Student: How does a nanobody grip a mostly helical surface where greasy leucine and phenylalanine side chains sit among polar and charged ones? The target is an HTH luxR-type domain-containing protein from Cytophagales.

Target: MHTLNNLSPQEKKILQLISLGFKSKQIAEKLFISTHTVKNHKSNICIKLNFKTTAELNFYAFSNAALLQDLGGADTYLSG

Starting nanobody: QVQLQESGGGLVQAGGSLRLSCAASGNTSNIQAMGWYRQAPGKEREFVAGIVRSGNTFYADSVKGRFTISRDNAKNTVYLQMNSLKPEDTAVYYCAVGAIPRGTSSLPRWYWGQGTQVTVSS

The two are predicted to dock like this:
């Protein structure tokens, strides 16, 4: 499983919204930012997680929906 | 806010078929995604298949060509048609739905069913 600690808080929010199937324009509306900014964030997420396509990013987000549920900026380590 | 009722699990011989159903009730108007995960003994829960509101579908590589996810929006129900079942498909299958609850922040919320056992004998 890829580590999500390298993602910015905004990138984590975008990944959460991708897991629900939202497209860039819908994500932009929900986050009150431009569609261009969302696409730049998606590109950065792909680079950080070593994905070559948005299709890979979308599949990853949906596949890991439970992990992504509470990503609101938390660096969560489970000791024990 | 969302309640899930799974059905359709059971025991089947290898090569057989099963159809899982998961009905969502409660505040279902905000459901954006529905899907299936599974967990075999001693393994982590893994994604099986998903469908989003737009109709796009996603499948784990291990089930492509054998499993089909579909939904009935009028009934808020997601189905998993499982064909050509193999012993490695044996697991508890969990329905999941993702939504953005109204009246809260824009944080997504995933709701999970209790699970239904699928056992594939050789």

Tutor: It has to cover the greasy parts without burying polar groups unpaired. At the start, the binder's Gln32, Ala33, Ile100, Pro108 and Trp110 surround the target's Leu20, while its Ala33, Phe47, Val52, Phe58 and Trp110 meet the target's Phe62. Numbering runs sequentially along each chain, not by an antibody scheme. All structures and binding changes here are computed, not measured.

Student: What does editing the binder's methionine 34 to isoleucine, leucine 107 to glutamine and tryptophan 110 to phenylalanine do to affinity?

Tutor: It lowers predicted affinity, and no reliable pose emerges. Met34 and Leu107 only graze the target, but Trp110 lies against the target's Leu20, Phe62 and Ala65, its backbone hydrogen-bonding to Gln69. A smaller ring may cover less of that patch, though three edits share the blame.

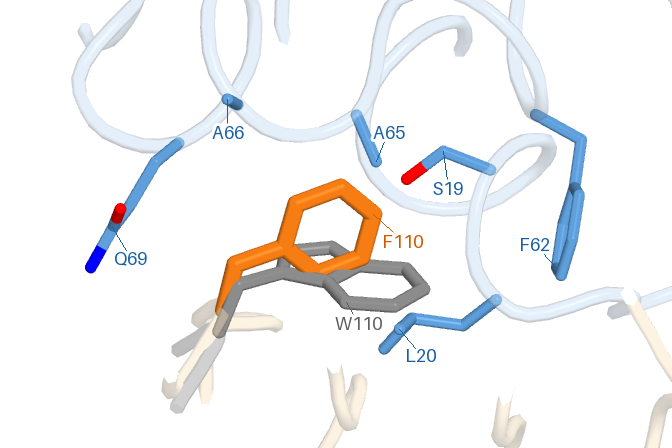
Tryptophan 110 to phenylalanine, overlaid on the earlier pose near the target's Leu20, Phe62 and Ala65, with the old side chain gray, the new orange and target residues blue. These views use one predicted model apiece and draw its polar contacts as dashes; the discussion ignores those that don't recur across predictions.

Student: Is alanine 99 to leucine, with isoleucine 100 to arginine, harmful or helpful?

Tutor: Roughly neutral in the model, so neither is kept. Position 99 brushes the target's Leu20 either way. Ile100 touches the target's Leu20, Phe22 and Lys30, while arginine retains only Phe22. A new contact between the binder's Thr104 and the target's Phe32 may compensate.

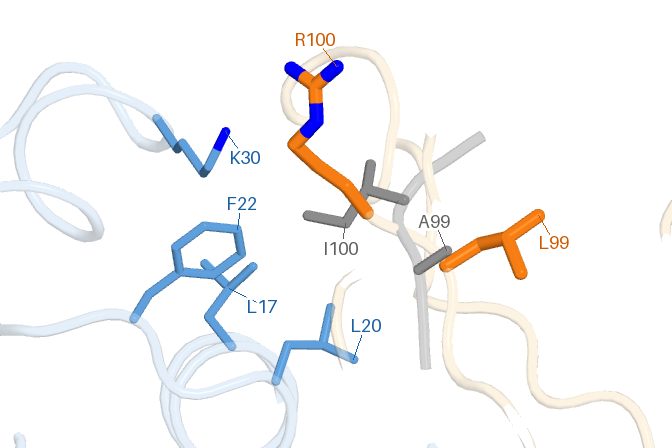
Alanine 99 to leucine and isoleucine 100 to arginine, beside the target's Leu20, Phe22 and Lys30.

Student: Explain briefly how isoleucine 100 to tyrosine and tryptophan 110 to asparagine change binding.

Tutor: They erode predicted binding and leave the pose uncertain. Both original side chains cover the target's Leu20. Small, polar asparagine seems a poor substitute for tryptophan's broad ring, though tyrosine's bulk could also matter.

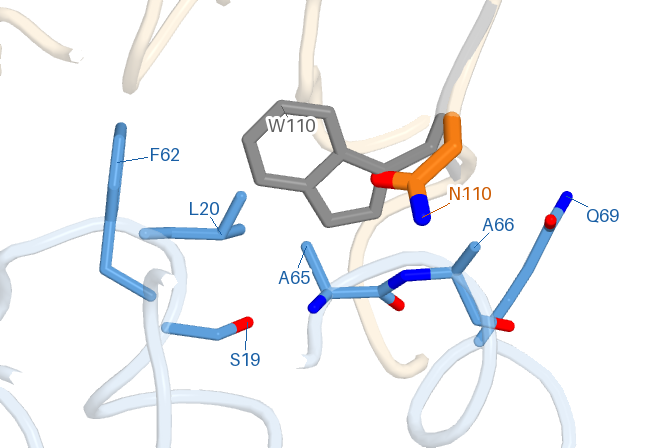
Tryptophan 110 to asparagine, overlaid on the earlier pose near the target's Leu20 and Phe62.

Student: Do serine 29 to leucine and tryptophan 110 to phenylalanine push affinity up or down?

Tutor: Far down, the model predicts, with no dependable pose. Ser29 has no steady hold on the target, so suspicion again falls on losing Trp110, although that edit never appears alone.

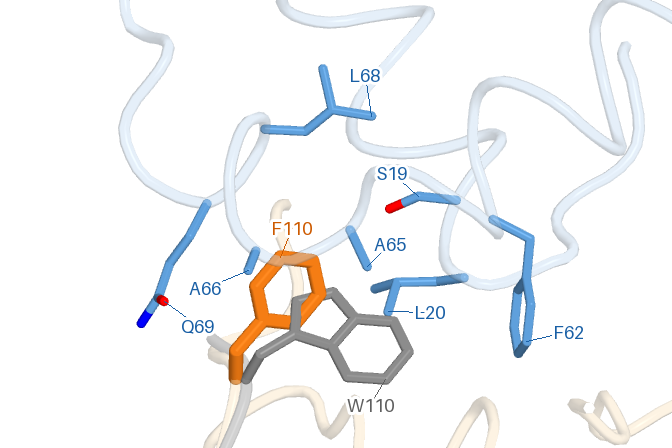
Tryptophan 110 to phenylalanine, overlaid on the earlier pose by the target's Leu20, Phe62 and Gln69.

Student: What do alanine 33 to leucine and tyrosine 59 to lysine do to affinity?

Tutor: They lower it in the prediction, and the docking is unresolved. Tyr59 scarcely reaches the target's Phe59, whereas Ala33 nestles against the target's Leu20 and Phe62. Leucine may not fit where a methyl group does.

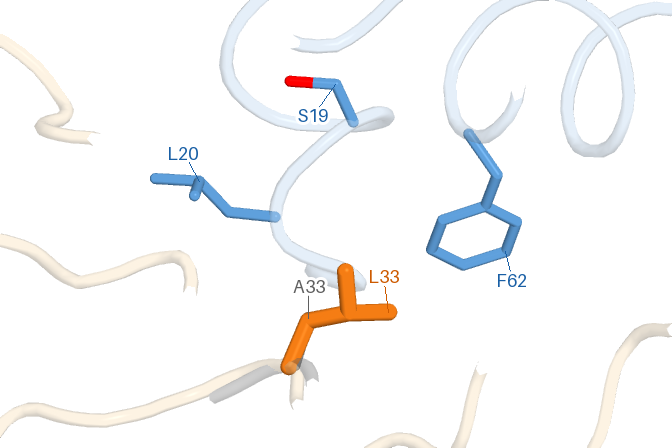
Alanine 33 to leucine, beside the target's Ser19, Leu20 and Phe62.

Student: Are phenylalanine 58 to tyrosine and arginine 109 to tyrosine harmful or helpful?

Tutor: Harmful, as modelled. The binder's Phe58 rests on the target's Phe62, and Arg109 skims the target's Gln69. Without a trustworthy pose, I cannot tell whether the added hydroxyl at 58 or the change at 109 is responsible.

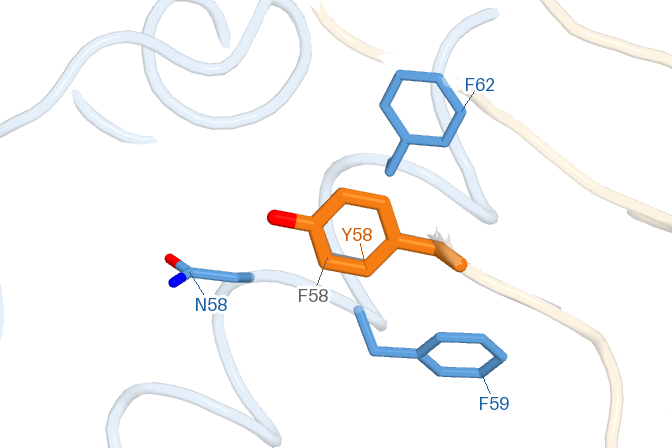
Phenylalanine 58 to tyrosine, overlaid on the earlier pose near the target's Asn58, Phe59 and Phe62.

Student: How do glutamine 32 to glutamate and threonine 104 to serine change binding?

Tutor: They boost predicted binding, and both carry forward in the best design so far. Glutamate sits against the target's Leu20 and Phe22 just as glutamine does, and position 104 has no steady contact either way. The binder's Trp110 adds packing against the target's Gln69, but the contacts do not explain which edit helps.

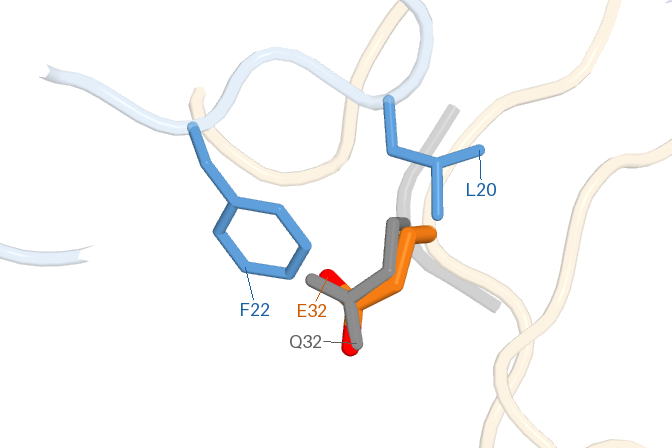
Glutamine 32 to glutamate, beside the target's Leu20 and Phe22.

Student: From that design, do glutamate 32 to valine, alanine 33 to isoleucine and phenylalanine 58 to methionine push affinity up or down?

Tutor: Sharply down in the model, with no credible pose. Glu32 and Ala33 border the target's Leu20, and Phe58 now meets the target's Phe59 and Phe62. Branched side chains may crowd the first patch, while methionine takes a flat ring away from the second.

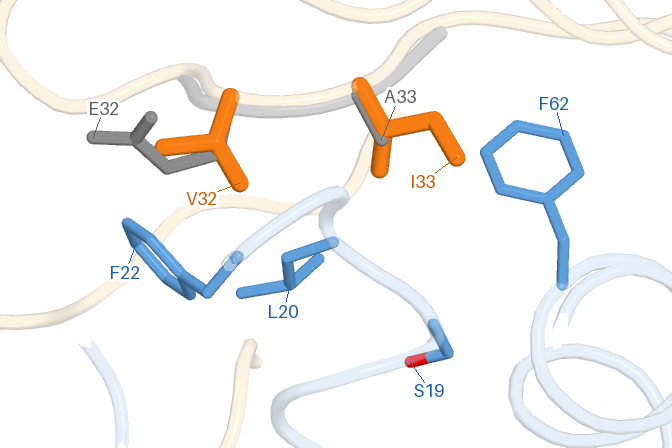
Glutamate 32 to valine and alanine 33 to isoleucine, overlaid on the earlier pose near the target's Leu20 and Phe22.

Student: What do glycine 50 to arginine, tyrosine 59 to phenylalanine and leucine 107 to isoleucine do?

Tutor: They lower computed affinity. Unlike glycine, Arg50 presses on the target's Phe62 and hydrogen-bonds to its backbone, but the pose shifts. Position 107 trades the target's Lys13 for a faint touch on Gln16, and position 59 stays peripheral. The binder's Trp110 gains a hydrogen bond to the target's Ser19 but loses its Gln69 packing, and the binder's Val52 leaves the target's Gly21. The new bonds apparently do not repay the disturbance.

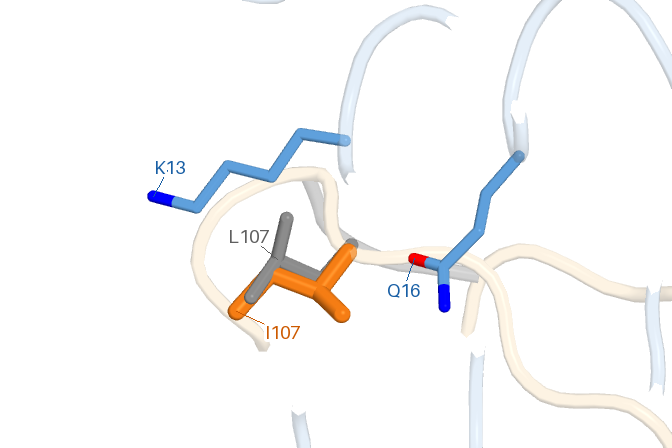
Leucine 107 to isoleucine, beside the target's Lys13 and Gln16.

Student: Are glutamate 32 to arginine, asparagine 56 to leucine and tyrosine 59 to phenylalanine harmful or helpful?

Tutor: Neither, by the prediction, so they are dropped. Arg32 still lies on the target's Leu20 and Phe22, suggesting that a long side chain with a polar tip matters more than its charge. Position 56 loses a faint touch on the target's Lys23, and 59 stays marginal. The binder's Tyr37 gains a hydrogen bond to the target's Ser63 backbone, and its Phe58 reaches the target's Asn58.

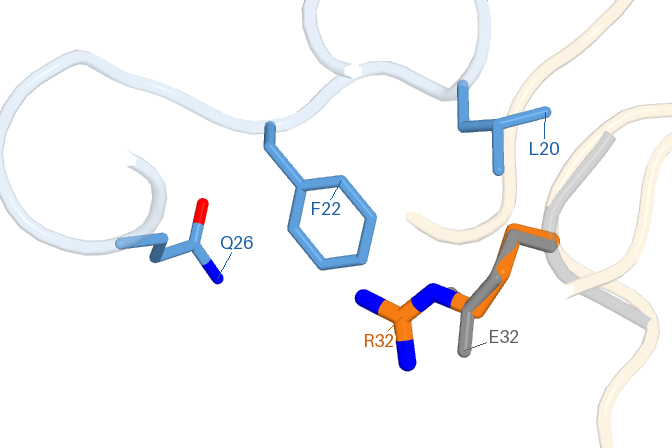
Glutamate 32 to arginine, beside the target's Leu20, Phe22 and Gln26.

Student: Explain how glycine 50 to threonine, isoleucine 100 to leucine and serine 106 to arginine change binding.

Tutor: They leave predicted binding about as it is, and none is kept. Thr50 reaches the target's Phe62, and Leu100 adds the target's Leu17 to isoleucine's contacts. Arg106 packs and hydrogen-bonds with the target's Tyr77, while the binder's Leu107 finds the target's Leu78. Why these additions bring no gain is unclear.

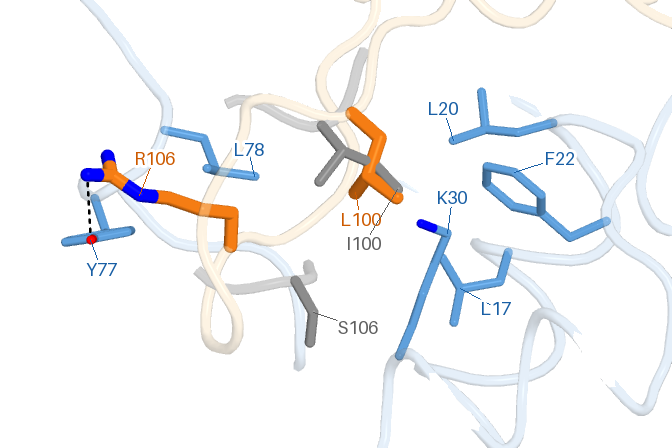
Isoleucine 100 to leucine and serine 106 to arginine, with the target's Leu17, Leu20 and Tyr77.

Student: Do alanine 33 to proline and isoleucine 100 to arginine push affinity up or down?

Tutor: Steeply down in the model, which cannot settle on a pose. Both original residues touch the target's Leu20. Arg100 is tolerated in an earlier mutant, so I suspect proline, which restricts the backbone and removes its amide hydrogen.

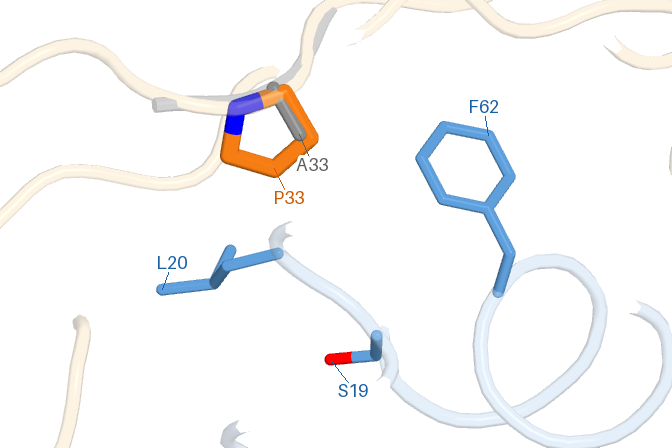
Alanine 33 to proline, overlaid on the earlier pose near the target's Leu20 and Phe62.

Student: What do glycine 50 to proline, serine 106 to aspartate and leucine 107 to proline do?

Tutor: They greatly lower predicted affinity, leaving no reliable pose. Of the original three, only Leu107 makes firm contact, with the target's Lys13. Two prolines could distort the binder's CDR2 and CDR3, though aspartate may contribute.

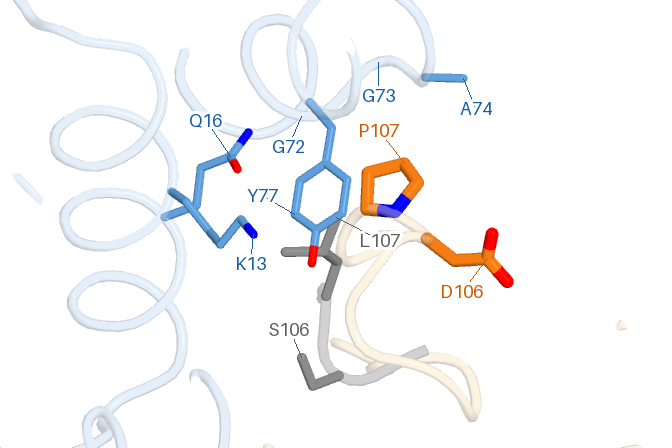
Serine 106 to aspartate and leucine 107 to proline, near the target's Lys13, Gln16 and Tyr77.

Student: Are glutamate 32 to leucine, phenylalanine 58 to serine and proline 108 to histidine harmful or helpful?

Tutor: Very harmful, as computed, and the placement becomes uncertain. Serine cannot replace a ring against the target's Phe59 and Phe62, and histidine may fit badly where compact Pro108 meets the target's Gln16, Leu17 and Leu20. Position 32 also loses its polar tip, so no single cause stands out.

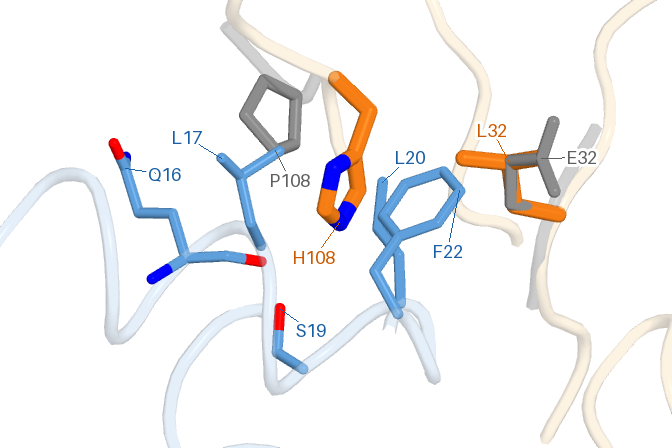
Glutamate 32 to leucine and proline 108 to histidine, overlaid on the earlier pose near the target's Gln16, Leu20 and Phe22.

Student: How do phenylalanine 58 to leucine, tyrosine 59 to threonine and arginine 109 to glycine change binding?

Tutor: They severely erode predicted binding, with no convincing pose. Again the ring facing the target's Phe59 and Phe62 is gone. Tyr59 and Arg109 hardly meet the target, but may support the binder's own shape.

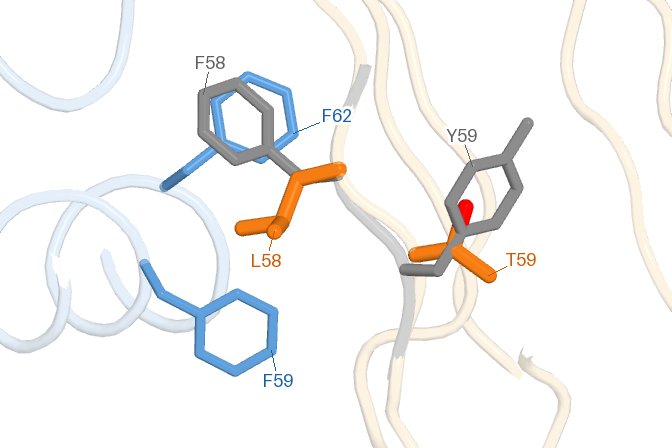
Phenylalanine 58 to leucine and tyrosine 59 to threonine, overlaid on the earlier pose by the target's Phe59 and Phe62.

Student: Do asparagine 56 to isoleucine, phenylalanine 58 to tyrosine and alanine 99 to leucine push affinity up or down?

Tutor: Far up, the model predicts, and all three join the best design so far. Tyr58 keeps the target's Phe59 and Phe62 and extends to Asn58. Positions 56 and 99 still only graze the target's Lys23 and Leu20, respectively. The binder's Trp110 trades packing on the target's Gln69 for Phe62. Tyrosine plausibly helps, but it also appears in a losing mutant, alongside the Arg109 edit, so the credit stays shared.

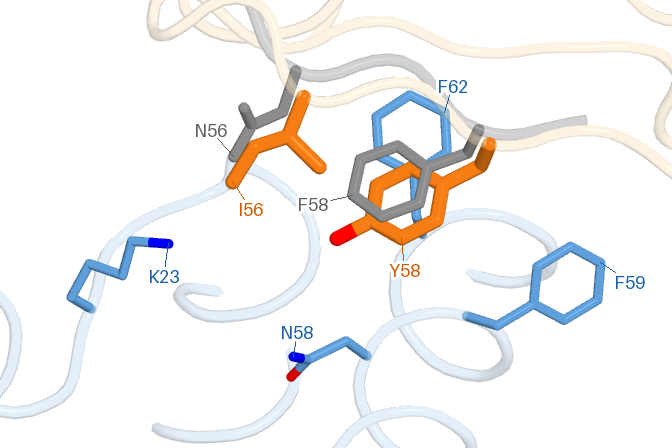
Asparagine 56 to isoleucine and phenylalanine 58 to tyrosine, with the target's Lys23, Asn58, Phe59 and Phe62.

Student: What do glycine 50 to phenylalanine and proline 108 to tyrosine do to that design's affinity?

Tutor: They lower it greatly in the prediction. Phe50 reaches the target's Ser19 and Phe62, and Tyr108 gives up the target's Leu17 while hydrogen-bonding to the backbone of Leu68 and Gln69. But the pose moves: the binder's Ala33 and Val52 lose the target's Phe62, and its Tyr58 loses the target's Asn58. The big rings seem to displace a better fit.

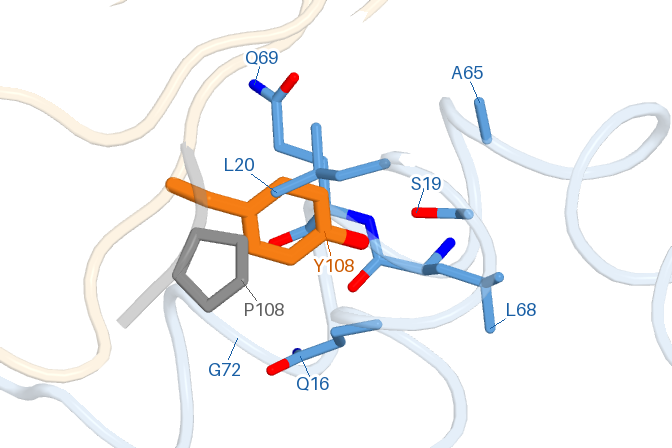
Proline 108 to tyrosine, near the target's Gln16, Leu20, Leu68 and Gln69.

Student: Which design is best overall?

Tutor: The one carrying Glu32, Ile56, Tyr58, Leu99 and Ser104. It is predicted to bind far better than the start, with moderate confidence in its interface.

Final nanobody: QVQLQESGGGLVQAGGSLRLSCAASGNTSNIEAMGWYRQAPGKEREFVAGIVRSGITYYADSVKGRFTISRDNAKNTVYLQMNSLKPEDTAVYYCAVGLIPRGSSSLPRWYWGQGTQVTVSS

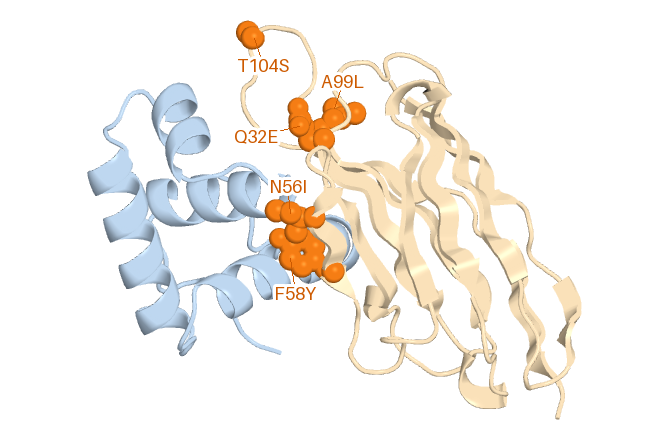
The whole final complex, with the target pale blue, the binder pale orange and side chains that differ from the start as orange spheres.

Student: So what does this target want from a binder?

Tutor: The predictions favor close cover of its Leu20 and Phe62. On the binder, that means tryptophan at 110 and small alanine at 33 spanning both, and an aromatic ring at 58, tyrosine in the best design, joining Phe47 and Val52 around the target's Phe62. Around the target's Leu20, they favor compact proline at 108, a long polar side chain at 32, and isoleucine or leucine at 100, though arginine can be tolerated there. The binder's framework completes the interface, with Tyr37 hydrogen-bonding to the target's Phe62 backbone and Trp112 to the target's Asp70.

Since every mutant combines edits, the cautions are inferences: avoid shrinking Trp110, removing the ring at 58, adding bulk at 33 or 108, putting large side chains at 50, or introducing prolines. Extra contacts are not favored when they push the binder out of its existing fit.